Mutating a nanobody against a STAS/SEC14 domain protein

The target is a STAS/SEC14 domain-containing protein from Anaerolineae.

Target sequence: MSHTVIYNSELHIVESKLQGDMTLGEVEEIITKIAEIAKEKDCRFIFTDFRKVSRKLSVLQIYELPDRIKNIFTSFGLTVWFYKRANVAAKDFDDYVFHENVMVNRGHNEKVFTNIDQAVKWLIGK

Starting nanobody, numbered sequentially along the chain: EVQLVESGGGLVQPGGSLRLSCAASGSVIGVLASAWYRQAPGKGRELVAGIDSDGSTNYADSVKGRFTISRDNAKNTLYLQMNSLRPEDTAVYYCAFLIQLPGARRPKLYWGQGTLVTVSS

The predicted pose of the binder on its target:
Amino acid sequence: MSHTVIYNSELHIVESKLQGDMTLGEVEEIITKIAEIAKEKDCRFIFTDFRKVSRKLSVLQIYELPDRIKNIFTSFGLTVWFYKRANVAAKDFDDYVFHENVMVNRGHNEKVFTNIDQAVKWLIGK
Amino acid sequence: EVQLVESGGGLVQPGGSLRLSCAASGSVIGVLASAWYRQAPGKGRELVAGIDSDGSTNYADSVKGRFTISRDNAKNTLYLQMNSLRPEDTAVYYCAFLIQLPGARRPKLYWGQGTLVTVSS
Repeated sequence: MSHTVIYNSELHIVESKLQGDMTLGEVEEIITKIAEIAKEKDCRFIFTDFRKVSRKLSVLQIYELPDRIKNIFTSFGLTVWFYKRANVAAKDFDDYVFHENVMVNRGHNEKVFTNIDQAVKWLIGK
Repeated sequence: EVQLVESGGGLVQPGGSLRLSCAASGSVIGVLASAWYRQAPGKGRELVAGIDSDGSTNYADSVKGRFTISRDNAKNTLYLQMNSLRPEDTAVYYCAFLIQLPGARRPKLYWGQGTLVTVSS
């Protein structure tokens, strides 16, 4: 699996892009990088592009992920529900809707989209 | 209301094998995933291996290549074949089903009673 995590200063968002087969360890690495940059840049807006992911996490890995993400943010002194996260997916959209529901039911501010422009508009604009 | 009963635990030497079984009785409608978890003394419960409703499997890194999860849908029985066992695999192993009931806001994990696996020389 490969990934990028950057700060987009023009939009004031933390951007990540994932490619290949997801593993729980790599997802936690990516979330750690996101939290680090979000803290450093005082940035509350997070965008992730899942369109090139070949294999997603399992149902139970996703079910447990909200607590793992919360713990990572807490380790940086961050409160996870103050951060807004937009995800973009192309294939397996219903699986990412399940991911969204799991996160929202645990208090995370997250939403999935099939369209980048809609995702960015939801994240930082109207 | 699903009821889950594990069996197959026991004492085994390092390098040995065990096969765990989990018999599910009652309603299994709405099962999203089934899995084996384990809890070692003094540690939290961890996901070991799972099968999603579409049949795809997943494993914790620590057991990948040594453990195999499988399910017999006709018997509503979940299995965990554990090979090349190590002392660090010593734990109580729990069967779990994630079920989304109609009308419920959240899916819920249902647990068996656990079966002890001890790996020691």

The structures and all effects on binding are computed, reflecting how a structure predictor judged each interface, and none was measured.

The first step was S34K+D52S+N58F+L98I. In the binder's CDR2, Asp52 had hydrogen-bonded to the backbone of target Val59, and Asn58 to target Ser58. Leu98 in CDR3 had rested against target Leu60 and Tyr63, while Ser34 in CDR1 only grazed that leucine. The variant ranked far worse than the start, and no reliable pose came back. Disturbing two hydrogen bonds and a hydrophobic contact together may have been too much.

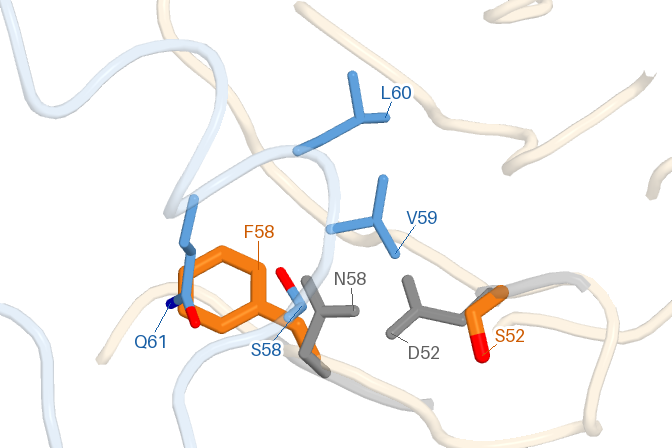
N58F and D52S overlaid on the earlier pose near target Ser58, Val59, Leu60 and Gln61, with old side chains gray, new ones orange and target residues blue. These views use one predicted model apiece and draw its polar contacts as dashes; the description keeps to bonds found in a majority of the models.

Next came D52E+K108R, which lengthened the acid bonded to target Val59 and replaced a CDR3 lysine that brushed target Tyr63. Although both mutations preserved charge, the ranking was much worse. The binder could not be placed with confidence, so there were no contacts to explain the drop.

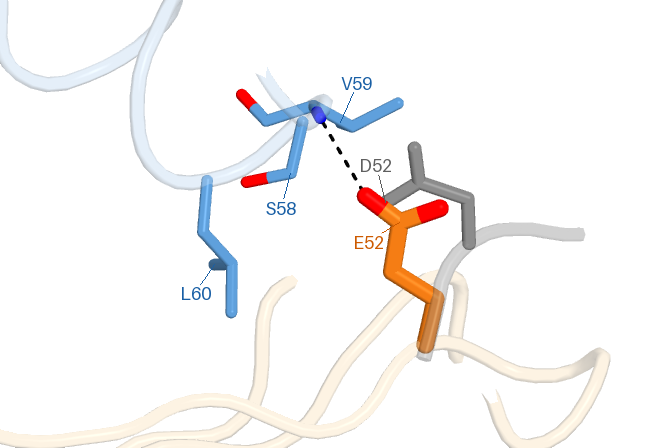
D52E beside target Ser58, Val59 and Leu60.

D52E+A104T+R105K paired the same CDR2 mutation with two in CDR3, where Ala104 had no steady contact and Arg105 skimmed target Asn105. This ranked about level with the start, which remained the working design. Glu52 kept the bond to the target Val59 backbone, Lys105 lay against target Asn101 and bonded through its backbone to target Asn105, and Thr104 stayed clear. Binder Leu32 and Pro107 gained packing on target Phe98, while Ala33 and Asn58 lost some of theirs. Glutamate could evidently fit at 52, which cast suspicion on K108R, or that particular pairing, in the previous step.

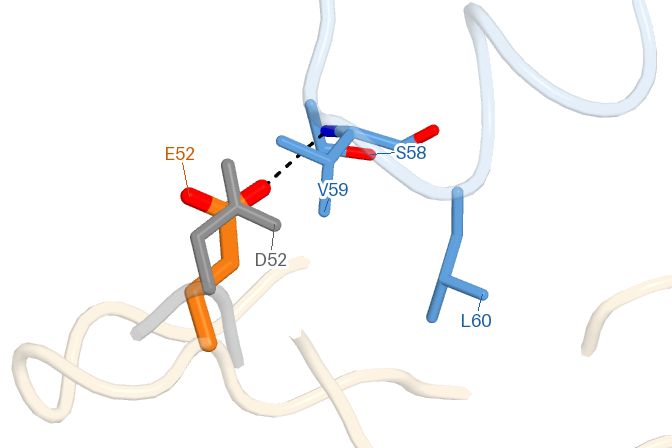
D52E with target Ser58, Val59 and Leu60.

A35E+N58G+L98V+L109F changed both CDR3 leucines that sat on target Tyr63. It also removed Asn58, the partner of target Ser58, and replaced Ala35 at the edge of target Leu60. The result was far worse, with no trustworthy pose. A charge beside a hydrophobic patch and reshaped packing on that patch were both plausible causes.

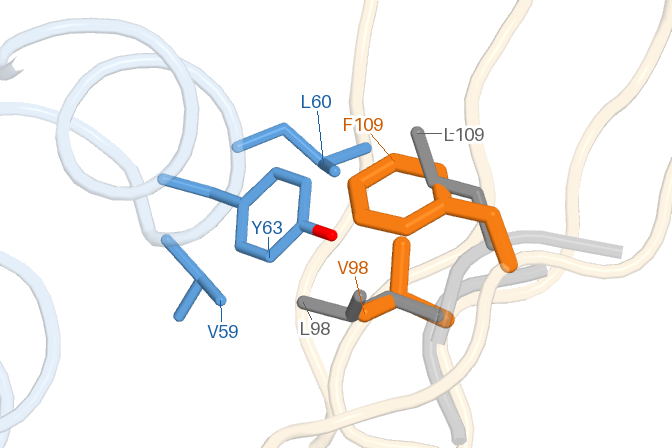
L98V and L109F overlaid on the earlier pose near target Val59, Leu60 and Tyr63.

In G50D+R106Y, the CDR2 glycine had made no lasting contact. Binder Arg106 had packed on target Asn105 and bonded to its backbone, but it also sat near the target's own Arg106. This pair ranked better and became the working design. Asp50 hydrogen-bonded to target Ser58 and leaned on target Leu60, while Tyr106 kept the packing on target Asn105 without the hydrogen bond. The gain could have come from the new polar anchor, from relief of like-charge repulsion, or from both.

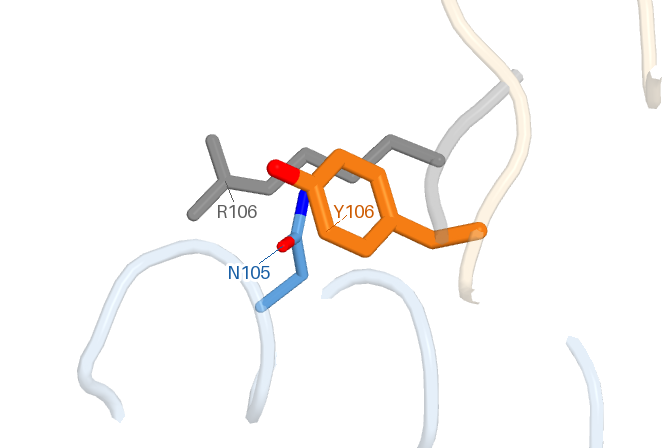
R106Y next to target Asn105.

L32I+Y106N+P107E+L109V followed. Binder Tyr106 had been packed on target Asn105, and Leu109 on target Tyr63. Leu32 had lightly touched target Val59 and Phe98, and Pro107 target Tyr63 and Phe98. It ranked much worse than the working design and gave no dependable pose. Shortening a leucine and putting an acid near two aromatic rings may have undermined CDR3 packing.

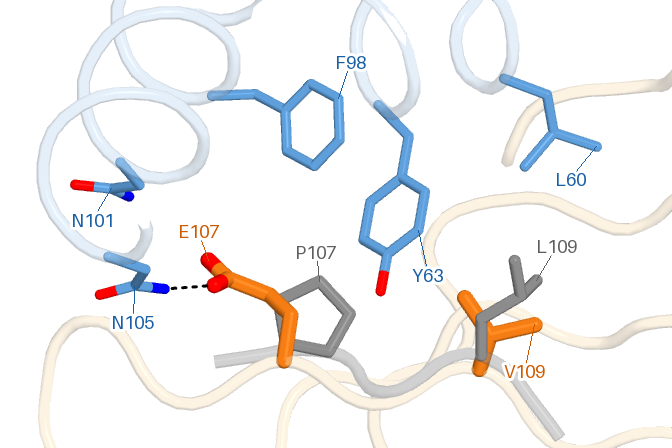
P107E and L109V among target Leu60, Tyr63, Phe98, Asn101 and Asn105.

The next step, S34G+L98D+Y106T, replaced the serine bordering target Leu60, the leucine on target Leu60 and Tyr63, and the tyrosine on target Asn105. The ranking came out far worse, and the placement was uncertain. L98D was the natural suspect, since an aspartate gives up water to sit against nonpolar side chains and gets little in return.

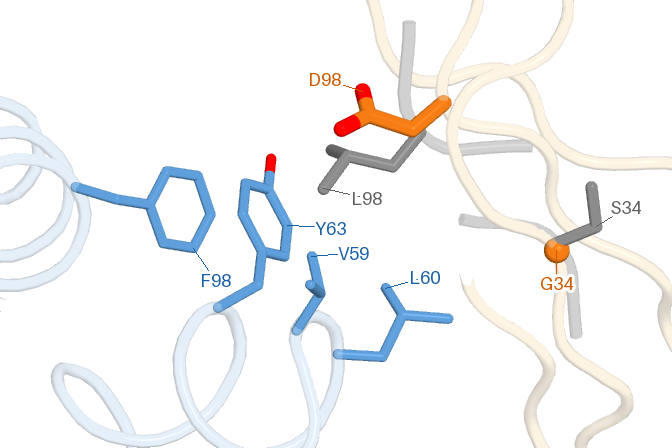
L98D and S34G overlaid on the earlier pose near target Val59, Leu60, Tyr63 and Phe98.

A35V+N58H+L98M+Y106N altered the same contacts of Leu98 and Tyr106, plus two faint ones: Ala35 with target Leu60, and Asn58, which by now only brushed target Ser58 and Gln61. This too ranked much worse, without a credible pose. Methionine kept position 98 hydrophobic, so either that was insufficient or another mutation did the damage, perhaps the bulkier valine at 35.

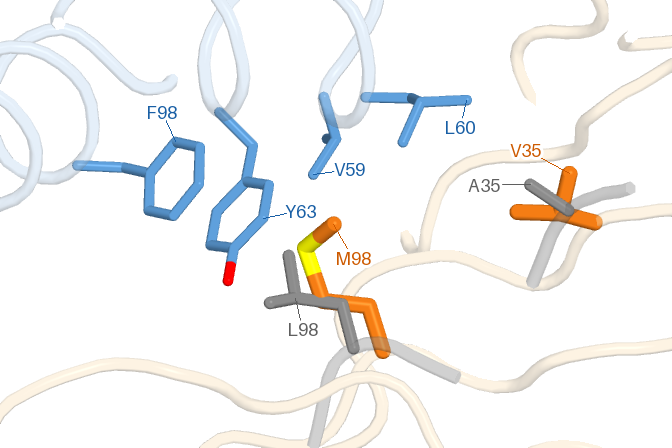
L98M and A35V near target Val59, Leu60, Tyr63 and Phe98.

N58E+L98R put charges in place of the lightly engaged Asn58 and the leucine covering target Leu60 and Tyr63. A far worse ranking followed, and the complex was again too uncertain to read. Arginine's charged tip was probably a poor match for that nonpolar surface, though Glu58 may have contributed.

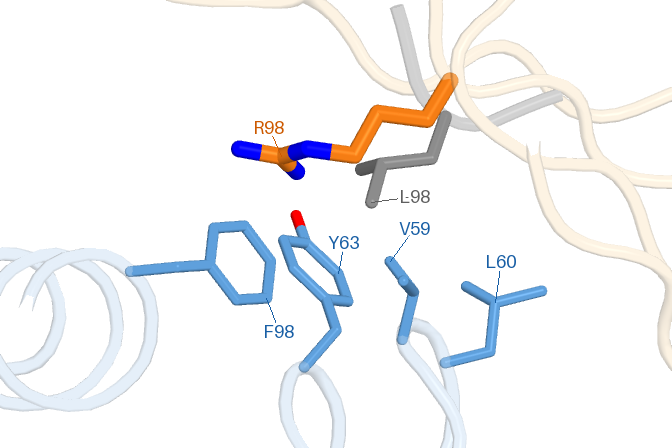
L98R overlaid on the earlier pose near target Val59, Leu60, Tyr63 and Phe98.

L32I+S34Q+D50E+L98I lengthened the acid bonded to target Ser58, changed two CDR1 residues on the fringe of target Val59, Leu60 and Phe98, and swapped Leu98 for its isomer. The variant ranked much worse and had no convincing pose. Isoleucine branches closer to the backbone than leucine and may not have covered target Leu60 and Tyr63 in the same way, but the four effects could not be separated.

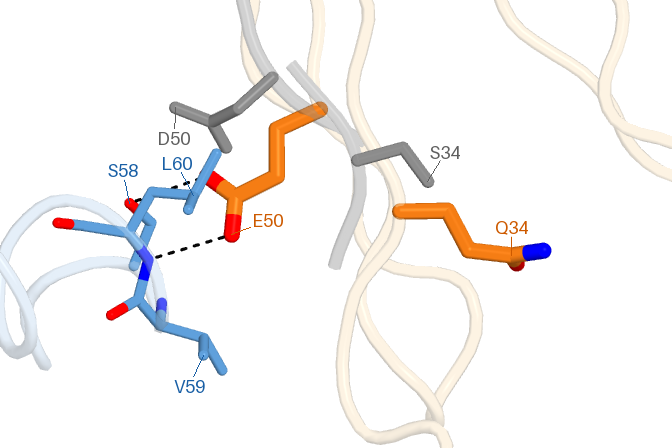
D50E and S34Q beside target Ser58, Val59 and Leu60.

Then came D52S+N58K+Y106S+K108E. Binder Asp52 had been packed on target Val59 and Tyr106 on target Asn105. Asn58 had only slight contact with target Ser58 and Gln61, as did Lys108 with target Tyr63. The ranking hardly moved, and the working design was kept. Ser52 made only glancing contact, while Lys58 packed on target Ser58 and Gln61 and bonded to the target Lys56 backbone, close to the like charge of target Arg55. Ser106 still met target Asn105, Glu108 stayed marginal, and binder Pro107 gained packing and a backbone hydrogen bond with target Tyr63. Gains and losses may have cancelled, but a ring at 106 appeared dispensable.

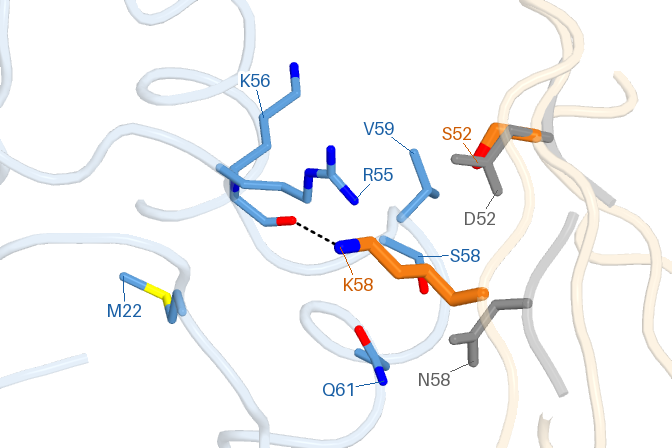
N58K and D52S near target Arg55, Lys56, Ser58, Val59 and Gln61.

I29T+R105K+P107Q changed two residues without steady contacts, Ile29 in CDR1 and Arg105 in CDR3, along with the proline that skimmed target Tyr63 and Phe98. It ranked better, and all three mutations were carried forward. Gln107 packed on target Phe98, the Lys105 backbone bonded to target Asn105, and Thr29 remained off the interface. Removing the rigid proline may have let the loop settle against the target helix, though no mutation here was tested alone.

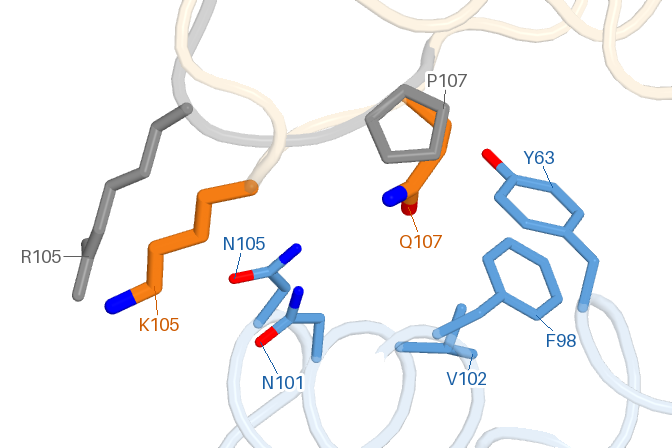
P107Q and R105K with target Tyr63, Phe98, Asn101, Val102 and Asn105.

A35G+D50E+D52E+A104T extended both CDR2 acids, Asp50 on target Ser58 and Leu60 and Asp52 on the target Val59 backbone. The two alanines had only grazed target Leu60 and Asn101, respectively. With a better ranking, this became the working design. Glu50 kept its bond to target Ser58 and also reached the backbone of target Val59 and Leu60, while Glu52 held the Val59 bond. Gly35 remained marginal and Thr104 made no steady contact. Backbone NH groups at the start of a helix often lack partners and suit a carboxylate, so Glu50's extra reach was a plausible source of the gain. The earlier drop with D50E probably owed more to its companion mutations.

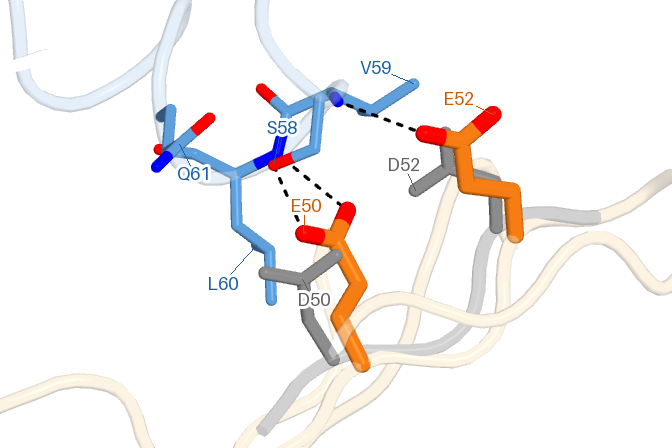
D50E and D52E beside target Ser58, Val59, Leu60 and Gln61.

S34L+L98M+K105G came next. Binder Leu98 now lay against target Leu60, Tyr63 and Phe98, Ser34 bordered target Leu60, and Lys105 packed on target Asn105 and bonded to it through the backbone. The outcome was far worse. Met98 kept leucine's partners and added target Val59, and Leu34 remained peripheral. Gly105 kept the backbone bond but lost the packing, and framework Tyr37 stopped packing on target Glu64. A looser loop or a shifted core might have outweighed methionine's wider reach.

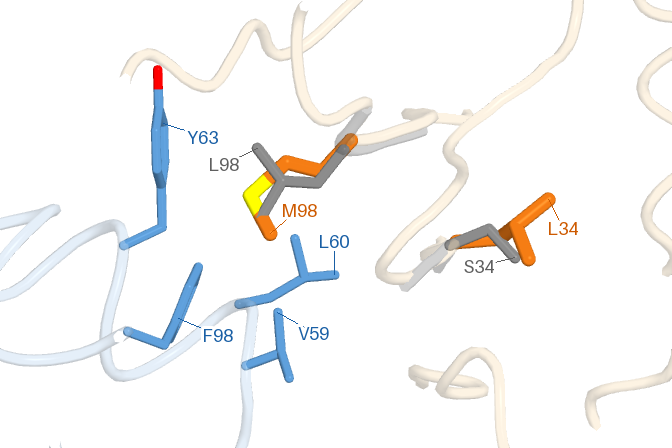
L98M and S34L near target Val59, Leu60, Tyr63 and Phe98.

K105R+Y106R restored the two original arginines in place of residues that both packed on target Asn105. The ranking was essentially unchanged, and the working design stood. Arg105 kept the backbone bond and added packing and a hydrogen bond with target Asn101, while Arg106 still lay on target Asn105. This end of the loop seemed tolerant, which hinted that the earlier gains owed more to G50D and P107Q than to replacing the arginines.

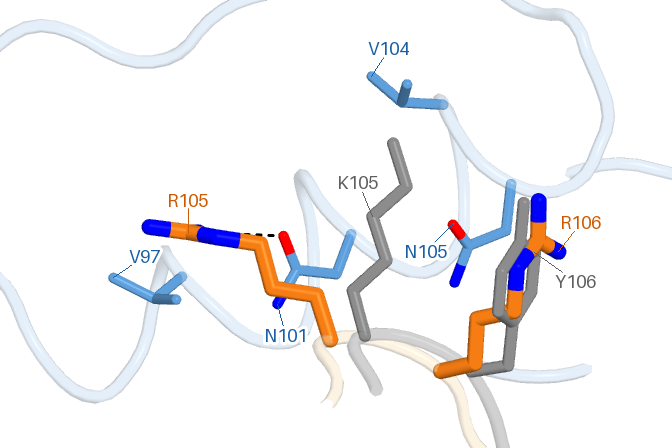
K105R and Y106R with target Val97, Asn101, Val104 and Asn105.

G35A+E52M+K105R+L109F replaced the glycine beside target Leu60, the acid bonded to target Val59, the lysine on target Asn105 and the leucine on target Tyr63. This combination ranked worse. Met52 packed on target Ser58 and Val59 without the hydrogen bond, and Ala35 stayed marginal. Arg105 engaged target Asn101 and Asn105, and Phe109 spread onto target Leu60, but binder Tyr37 lost both its bond and its packing with target Glu64. The lost hydrogen bonds probably mattered, and the larger ring at 109 may have shifted the fit.

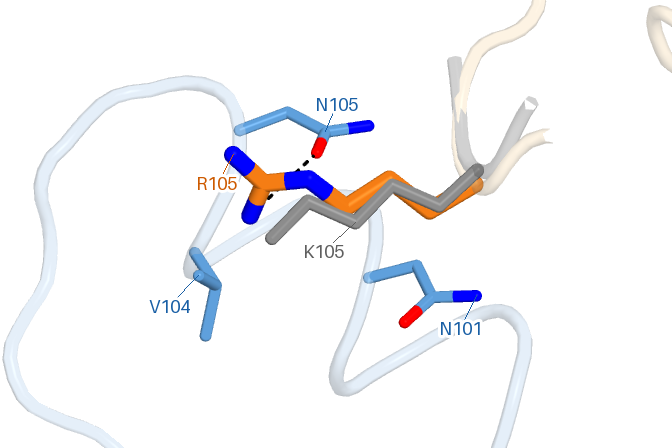
K105R beside target Asn101, Val104 and Asn105.

In T57W+Q107M+L109Y, CDR2's Thr57 had no steady partner, Gln107 had packed on target Phe98, and Leu109 on target Tyr63. The variant ranked much worse. Trp57 found no partner either, while Met107 extended to target Tyr63 and Val102 and Tyr109 to target Leu60. The added contacts did not explain the drop, although it fitted the pattern that every variant replacing Leu109 had fared worse.

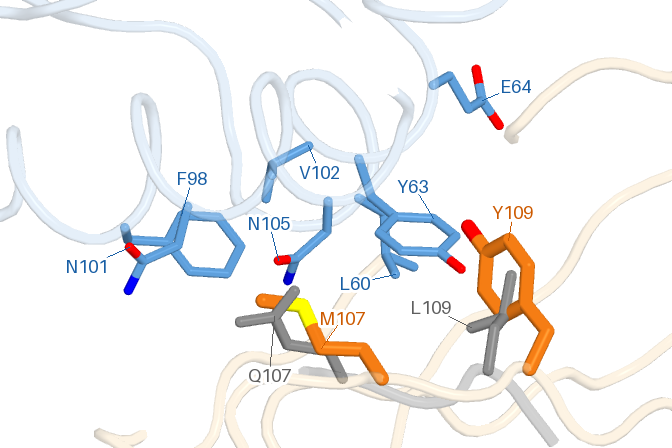
Q107M and L109Y among target Leu60, Tyr63, Glu64, Phe98, Val102 and Asn105.

The best design overall was the one reached with A35G+D50E+D52E+A104T. It ranked far better than the start and had a confidently predicted interface. Relative to the starting nanobody, it carried I29T+A35G+G50E+D52E+A104T+R105K+R106Y+P107Q.

Final sequence: EVQLVESGGGLVQPGGSLRLSCAASGSVTGVLASGWYRQAPGKGRELVAEIESDGSTNYADSVKGRFTISRDNAKNTLYLQMNSLRPEDTAVYYCAFLIQLPGTKYQKLYWGQGTLVTVSS

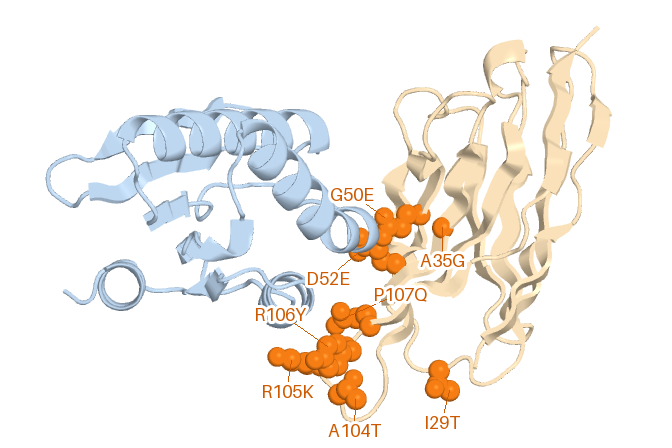
The whole final complex, with the target pale blue, the binder pale orange and side chains that differ from the start as orange spheres.

For this target, the predictions favored a close hydrophobic fit bordered by hydrogen bonds. Binder Leu32, Ala33, Leu47, Leu98 and Leu109 covered the patch formed by target Val59, Leu60, Tyr63 and Phe98, and Tyr37 bonded to target Glu64. Acids at binder 50 and 52, glutamates in the best design, suited target Ser58 and the backbone of Val59 and Leu60. In CDR3, glutamine at 107 fitted against target Phe98. Binder positions 105 and 106, facing target Asn105, were more forgiving, accepting lysine or arginine at 105 and tyrosine, serine or arginine at 106.

The predictions argued for keeping leucine at binder 98 and 109, since every variant that replaced either ranked worse, even with another hydrophobic residue. Those mutations always came with others, as did the ones behind the weaker case for keeping Ser34 and a small residue at 35. Charges against the hydrophobic patch and changes that dislodged binder Tyr37 also looked best avoided, and touching more of the target did not by itself improve predicted binding.